# A minibinder on the surface of XisI

The binder covers a mixed surface on its target, the XisI protein: a loop with exposed hydrophobic side chains, neighbouring strands, one side of a helix and a stretch rich in acidic residues. The binder is a helical miniprotein of 71 residues.

Target sequence: MDSKVNTYRTLITELLTQYANAPAIFIGDDQVEEQLIIDAERDHYQILTIGWENGKRVYYPVFHLDIKNGKIWVQEDATDFDIVGELERRGVSKDDIVLAFHAPYKRPYTGYAVA

Starting binder: MTAEEFYEKKQTPEEYAAIRRLVKKQVDKGKLDGITVEMVDAMTDDEVVEYNRNNVPHKLLRNIRPGAFAR

This is the structural model for those sequences.
């Protein structure tokens, strides 16, 4: 029943975990941490940066992917990495990837799913 | 280190390439006005780092992890 979706859950978890464990080119001196958030029950997958830098609140998504209706929705990717290309390399069809950081009217022109 | 200290040091080839990828990602996402992916690819390494320093939020430096998805 959920073989494809379970494959996507495993893949997304693996990719985000690999990213979270990789060394960054920049290590700041602030009180900022990164949180890997895996909710496979509701299919929400995030990496967040949260903390304080020079008296200012830091709170932003690094990655946010969802699985919705059998497709991977890329809600946010604030990295230098081509996660969409990596999903394709791992066998995910363009028809199963939604570039959700684009407004819906822009999606028909991307070559990926609109929803 | 601070973001200022990072930009003042000499960048490695890996750092130049990663920063170019970050700028291109921001262009592709529609976050940067008046610039195309082709224009970024035409920049020298020094030009792309200077562009990043002046136009891309410094907090995103933390999000550059070149070895994360190496085969």
């Amino acid at each position: 029943m959920d073989s494809k979706v379970n494959t996507y859950r495993t893949l997304i978890t693996e990719l985000l975990t690999q990213y979270a464990n990789a060394p960054a080119i920049f290590i700041g001196d602030d009180q900022v941490e990164e949180q890997l958030i895996i909710d496979a029950e509701r299919d929400h997958y995030q990496i967040l940066t949260i903390g304080w830098e020079n008296g200012k609140r830091v709170y932003y998504p690094v990655f946010h992917l969802d699985i919705k209706n059998g497709k991977i929705w890329v809600q946010e990717d604030a990295t230098d990495f081509d996660i969409v290309g990596e999903l394709e390399r791992r066998g995910v069809s363009k028809d199963d990837i939604v570039l959700a950081f684009h407004a819906p009217y822009k999606r028909p022109y991307t070559g990926y799913a609109v929803a | 280190m601070t973001a200022e200290e990072f930009y003042e040091k000499k960048q490695t080839p890996e750092e130049y390439a990663a920063i170019r990828r970050l700028v291109k990602k921001q262009v592709d996402k529609g976050k940067l006005d008046g610039i195309t992916v082709e224009m970024v690819d035409a920049m020298t390494d020094d030009e792309v780092v200077e562009y990043n320093r002046n136009n891309v939020p410094h907090k995103l430096l933390r999000n550059i992890r070149p070895g994360a998805f190496a085969r």

Nothing here is measured; all structures and effects on binding are model predictions. Each candidate is built from the best design so far, called the baseline, and compared with it.

## Helix 5 and the target's loop and strands

Candidate 1 changes K to L at position 59 and L to V at position 61. Introduced into the starting baseline, the pair produces a predicted loss in binding. Binder L59 keeps the backbone hydrogen bond and packing with target Y60 and adds target V58, while binder V61 still meets target F26. The shorter valine may cover that ring less well, but the two effects cannot be separated. Neither substitution is kept.

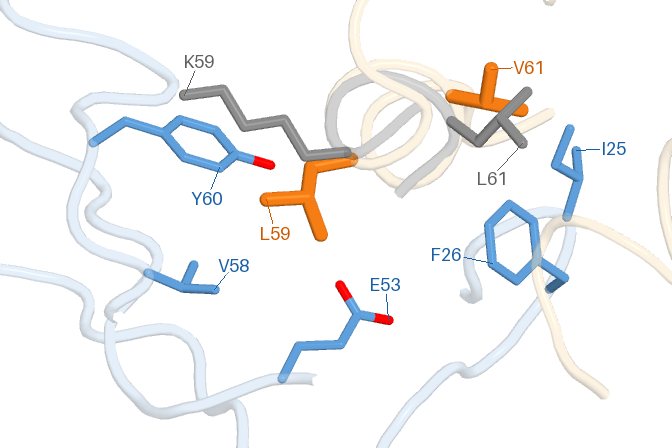
K to L at position 59 and L to V at position 61 near target F26, V58 and Y60, with old side chains gray, new ones orange and target residues blue. Throughout, dashed lines are the polar contacts of just the one model drawn; a bond that most other predictions lack is treated as absent in the text.

Candidate 2, R to I at position 62, loses to the baseline on predicted affinity and is dropped. The arginine lies against target F26 and V32 and forms salt bridges with target D30 and E53. Isoleucine retains only the F26 contact, suggesting that this site needs both reach and positive charge.

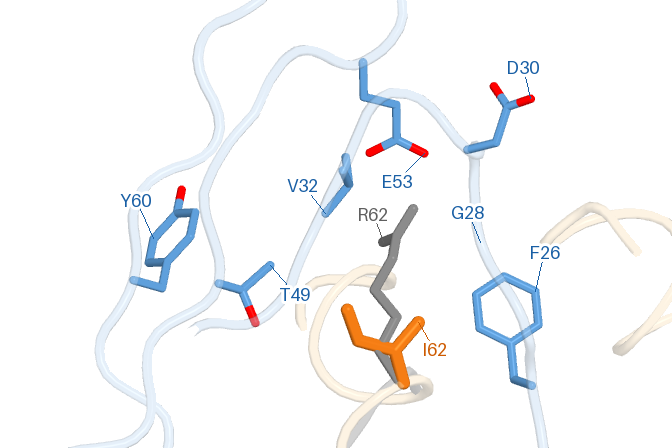
R to I at position 62, with target F26, D30, V32 and E53.

## Contacts with the hydrophobic loop and the acidic stretch

Candidate 3 changes F to Y at position 6, in helix 1, and L to K at position 22, in helix 2. The predicted outcome is a far looser binder. Binder Y6 touches target I25 but no longer F26, while binder K22 lies against target T79 and D80 as the leucine does. The pose shifts, and backbone hydrogen bonds to target I27 and Y60 disappear. Added polarity at either packing site may be responsible, and both substitutions are discarded.

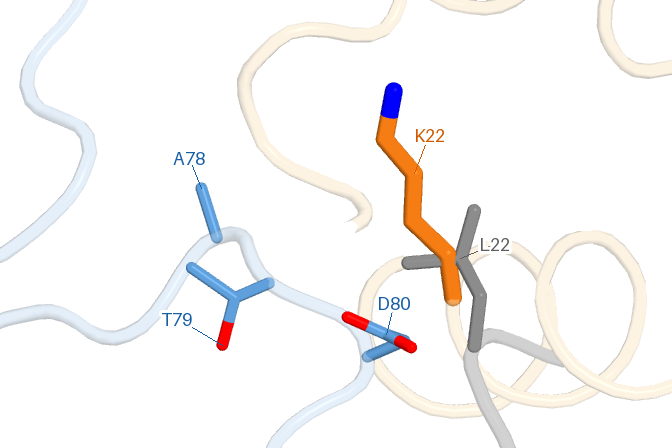
L to K at position 22, beside target A78, T79 and D80.

Candidate 4 carries K to A at position 29, in helix 2, and N to D at position 63, in helix 5. Its modelled interaction is weaker than the baseline's. Alanine still touches target F101 but gives up the salt bridge to target E76 and the hydrogen bond to the target D77 backbone. Aspartate trades a hydrogen bond to the target A78 backbone for one to target Y60, and brings negative charge close to target E34. Either change could outweigh a new salt bridge from binder K31 to target E76. The baseline stays.

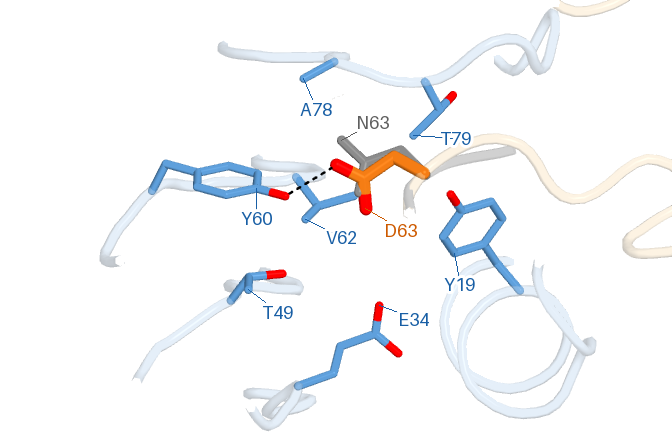
N to D at position 63, among target Y19, E34, Y60 and A78.

Candidate 5 changes L to P at position 61 and P to A at position 66, in helix 6. According to the prediction, it is worse at holding the target. The new residues still meet target F26 and I25 respectively, but binder K59 lets go of target Y60 and binder F6 leaves target I25. Moving a proline plausibly alters the local backbone. Neither substitution is retained.

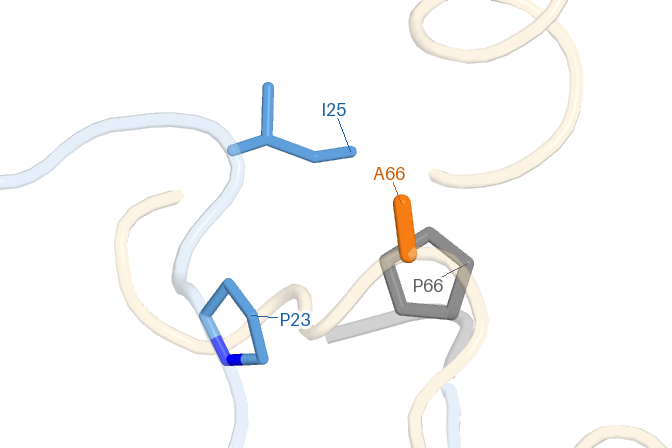
P to A at position 66, near target P23 and I25.

Candidate 6, N to S at position 63, is predicted to weaken binding greatly and is set aside. Serine preserves the backbone hydrogen bond to target Y19 and contact with target T79. It loses the packing against target V62 and A78 and the hydrogen bond to the A78 backbone, probably because it is too short to fill the site.

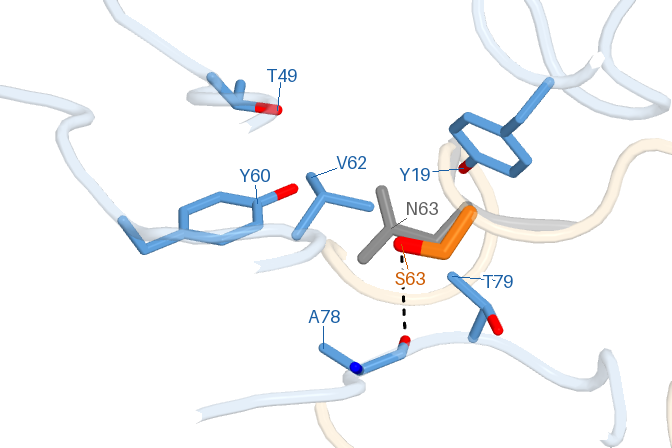
N to S at position 63, with target Y19, V62, A78 and T79.

Candidate 7 introduces F to S at position 6 and L to Q at position 61, producing a predicted loss in binding. Serine makes no lasting contact where phenylalanine covers target I25 and F26. Glutamine still meets target F26, but binder M1 and R62 no longer do. Thinner hydrophobic cover on this loop is a likely cause, and the pair is dropped.

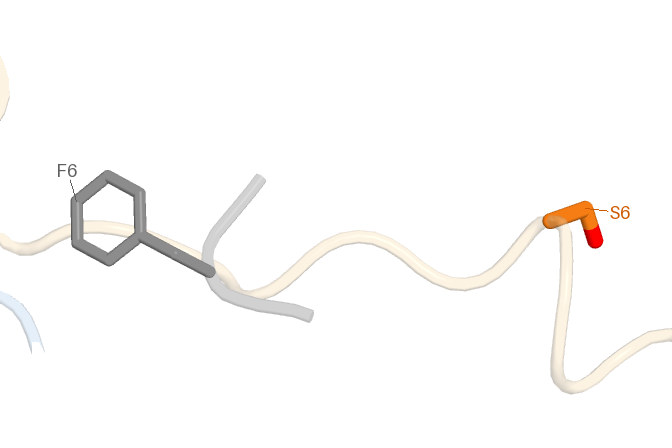
F to S at position 6, with the old binder laid onto the new pose.

## Along helix 2

Candidate 8, with R to H at position 21 and K to M at position 25, loses on computed affinity. Histidine touches target D80 and hydrogen bonds to its backbone, but lacks arginine's salt bridge to it. Methionine rests against target D80 and D82, giving up lysine's salt bridge to target D77 and hydrogen bonds to the backbone of target T79 and F81. Removing positive charge opposite this acidic stretch probably explains the result. The baseline is unchanged.

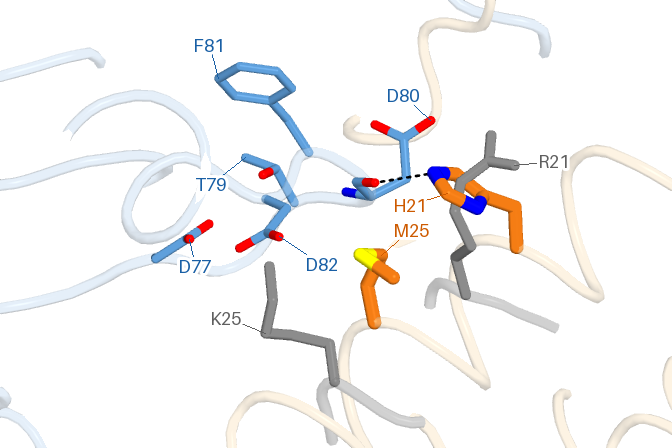
R to H at position 21 and K to M at position 25, facing target D77, D80 and D82.

Candidate 9 changes K to N at position 25. The model calls it likely looser than the baseline, so it is not kept. Asparagine hydrogen bonds to the backbone of target D77 and T79 but cannot form the salt bridge, and binder K29 also loses its bridge to target E76. Neutral hydrogen bonds appear to be an incomplete replacement for lysine's charged tip.

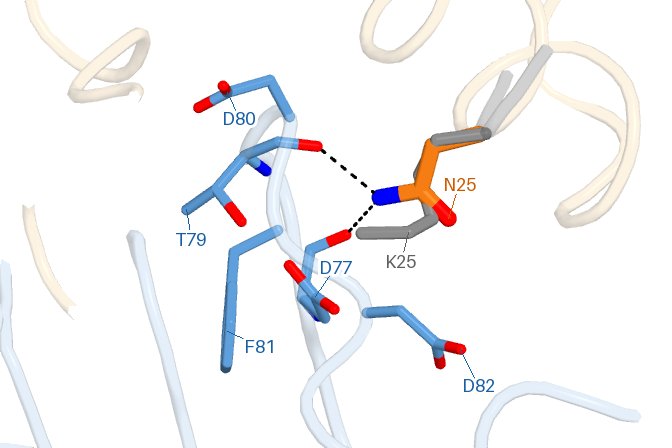
K to N at position 25, with target D77, T79 and F81.

Carrying D to E at position 28, candidate 10 forms a weaker predicted interaction than the baseline and is discarded. Either acid only grazes target H102. Elsewhere, binder K25 gains contact with target T79 and binder M1 leaves target F26. These contacts offer no clear explanation.

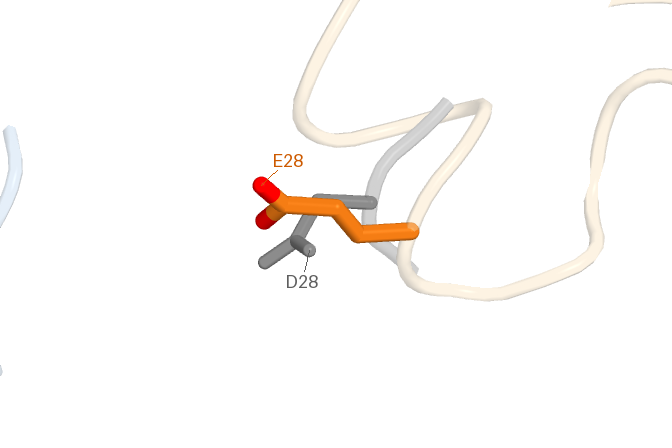
D to E at binder position 28.

## Helix 3 and the two ends of the binder

Candidate 11 changes V to K at position 37, in helix 3, and F to N at position 69, in helix 6. According to the prediction, it is better at holding the target. Position 37 has no stable target contact in either form. Binder F69 lies against target L15, Y19 and F81, whereas N69 keeps F81 and hydrogen bonds to target D80.

Binder R21 and R65 also gain hydrogen bonds to target D80, and binder R62 gains one to target I27. In exchange, binder M1 and F6 leave target F26, and M1 loses its backbone bond to target I27. The richer polar network around D80 may account for the gain, although neither substitution is tested alone. Both enter the baseline.

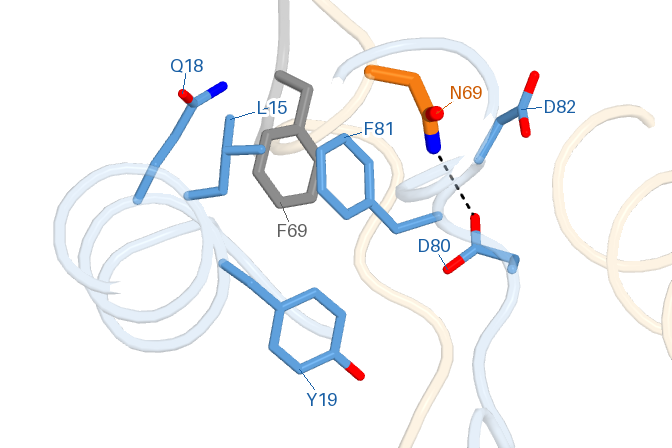
F to N at position 69, with target L15, Y19, D80 and F81.

Candidate 12, M to E at position 1, is predicted to strengthen binding and becomes the baseline. The terminal methionine touches target I27 and shares a backbone hydrogen bond with target G28, while glutamate lies against target F26. Binder F6 regains target F26 and binder I19 reaches target I25, though binder N63 loses a hydrogen bond to target Y60. No new salt bridge appears, so the benefit may come from better packing around the loop.

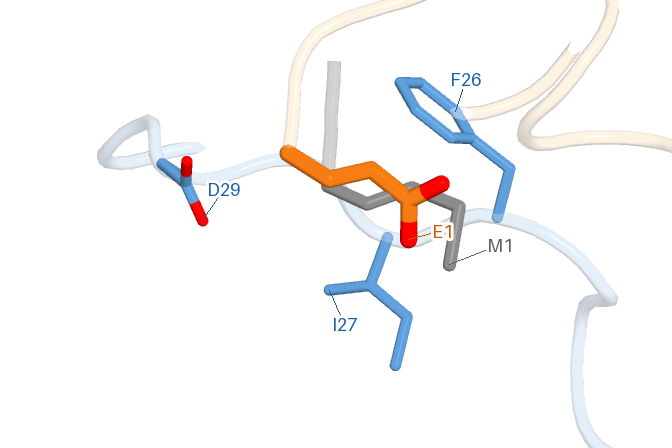
M to E at position 1, near target F26, I27 and D29.

## Opposite target F26 and Y60

Candidate 13 introduces E to M at position 1 and K to P at position 59, producing a large predicted loss in binding. Methionine keeps the contact with target F26, and proline keeps the packing and backbone hydrogen bond with target Y60, so the contacts do not explain it. The first substitution undoes the preceding gain, and proline may additionally strain helix 5. Both are dropped.

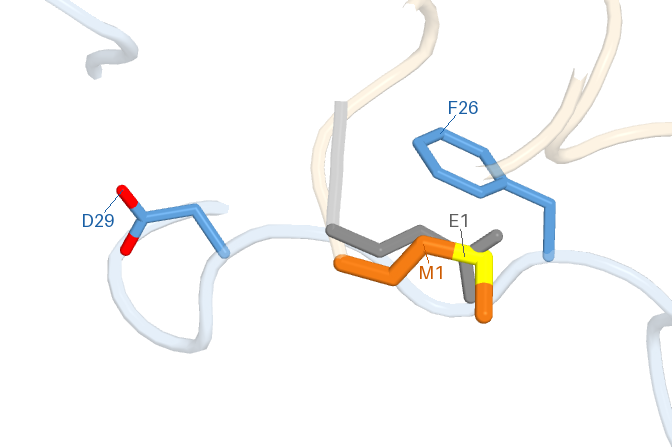
E to M at position 1, near target F26 and D29.

Candidate 14, K to Y at position 59, ties with the baseline on predicted affinity. Both residues rest against target Y60 and hydrogen bond to it through their backbone, which suggests that the charge is dispensable here. Lysine stays.

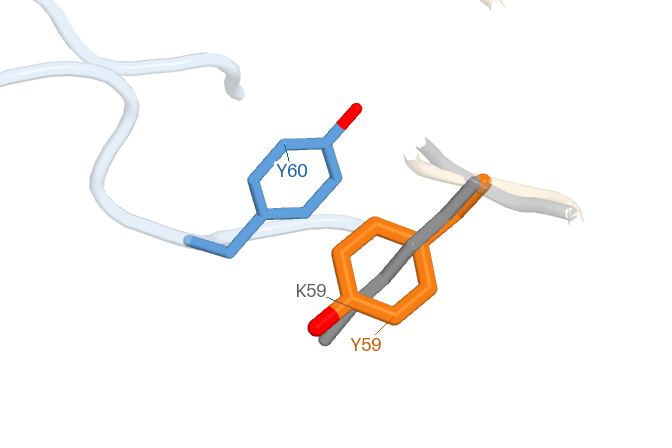
K to Y at position 59, beside target Y60.

## From the acidic stretch to the target's helix and loop

Candidate 15 changes K to R at position 25. The computed outcome is a likely looser binder, so lysine is retained. Arginine makes the same salt bridge to target D77 and the same hydrogen bonds to the backbone of target T79 and F81. The contacts leave the loss unexplained, though the broader guanidinium group may fit less comfortably.

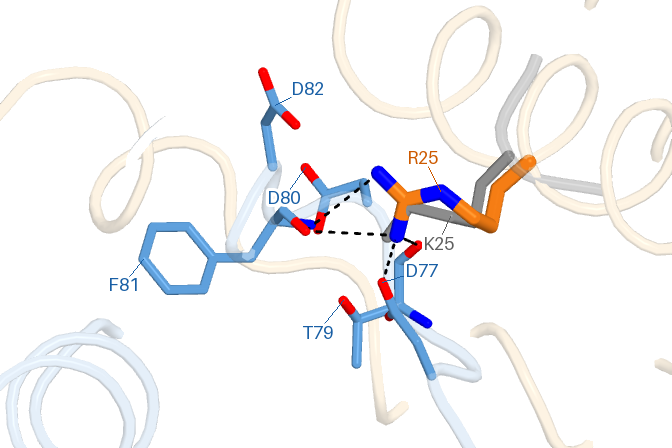
K to R at position 25, with target D77, T79 and F81.

Candidate 16 carries F to L at position 6 and R to Y at position 65, in the loop before helix 6. Its predicted interaction is far weaker than the baseline's. The model cannot place this binder reliably, so its contacts are unknown. In the baseline, binder R65 hydrogen bonds to the backbone of target Y19, A20 and A22 and forms a salt bridge with target E34, a network tyrosine is unlikely to reproduce. Losing the ring at position 6 may also contribute. Neither substitution is kept.

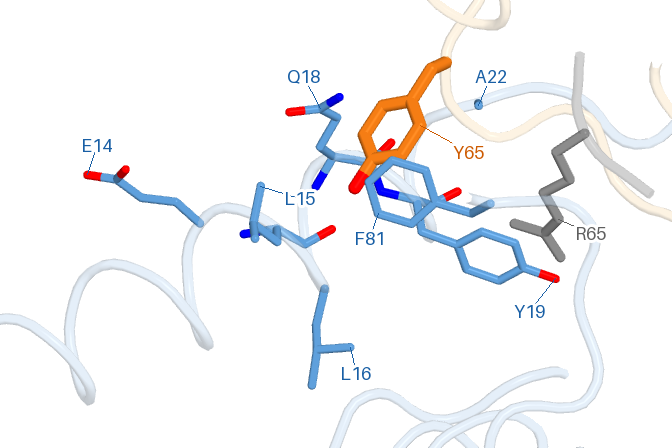
R to Y at position 65, with the variant laid onto the earlier design's pose near target Q18, Y19 and A22.

Candidate 17, A to L at position 3 in helix 1, is predicted to leave binding about unchanged. Leucine settles against target F26, which alanine only brushes, but binder R62 loses that ring and binder P66 loses target I25. The changes may cancel, and alanine stays.

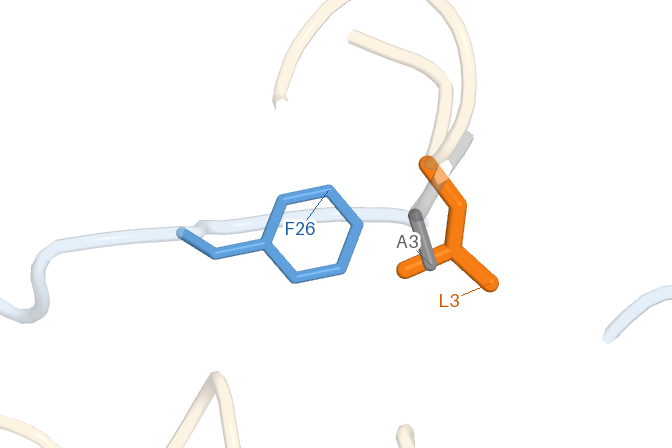
A to L at position 3, beside target F26.

## The whole interface

The best design is candidate 12, which carries M to E at position 1, V to K at position 37 and F to N at position 69. It is predicted to bind far better than the starting design, and its interface is modelled with confidence.

Final binder: ETAEEFYEKKQTPEEYAAIRRLVKKQVDKGKLDGITKEMVDAMTDDEVVEYNRNNVPHKLLRNIRPGANAR

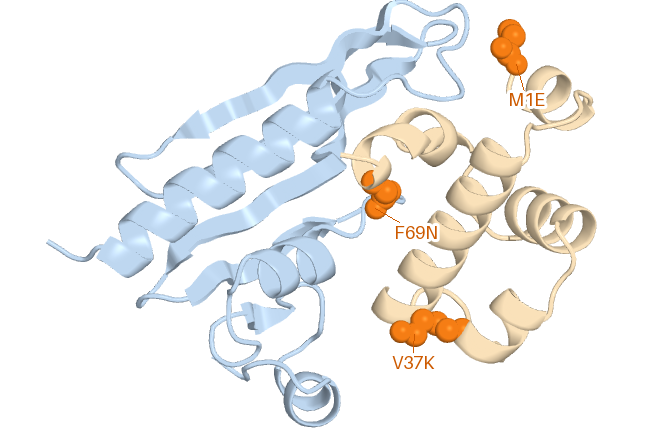
The final complex, with the target pale blue, the binder pale orange and the substituted side chains at positions 1, 37 and 69 as orange spheres.

The predictions favor positive side chains opposite the target's acids: binder R21 at target D80, K25 at D77, K29 at E76, R62 at E53 and R65 at E34. Single substitutions support lysine at position 25, where even arginine does worse, and arginine at position 62. Evidence for the others comes from paired changes. Position 63 favors asparagine, a neutral amide long enough to reach the target A78 backbone.

Target I25 and F26 appear to want hydrophobic cover, supplied by binder residues including F6, L61, I64 and P66. At the binder's ends, the predictions favor glutamate at position 1 and, together with K37, asparagine at position 69. Position 59 tolerates tyrosine and position 3 leucine, without benefit. The predictions argue against removing the salt-bridging charges, shortening N63, making the hydrophobic contacts polar or adding proline at position 59 or 61.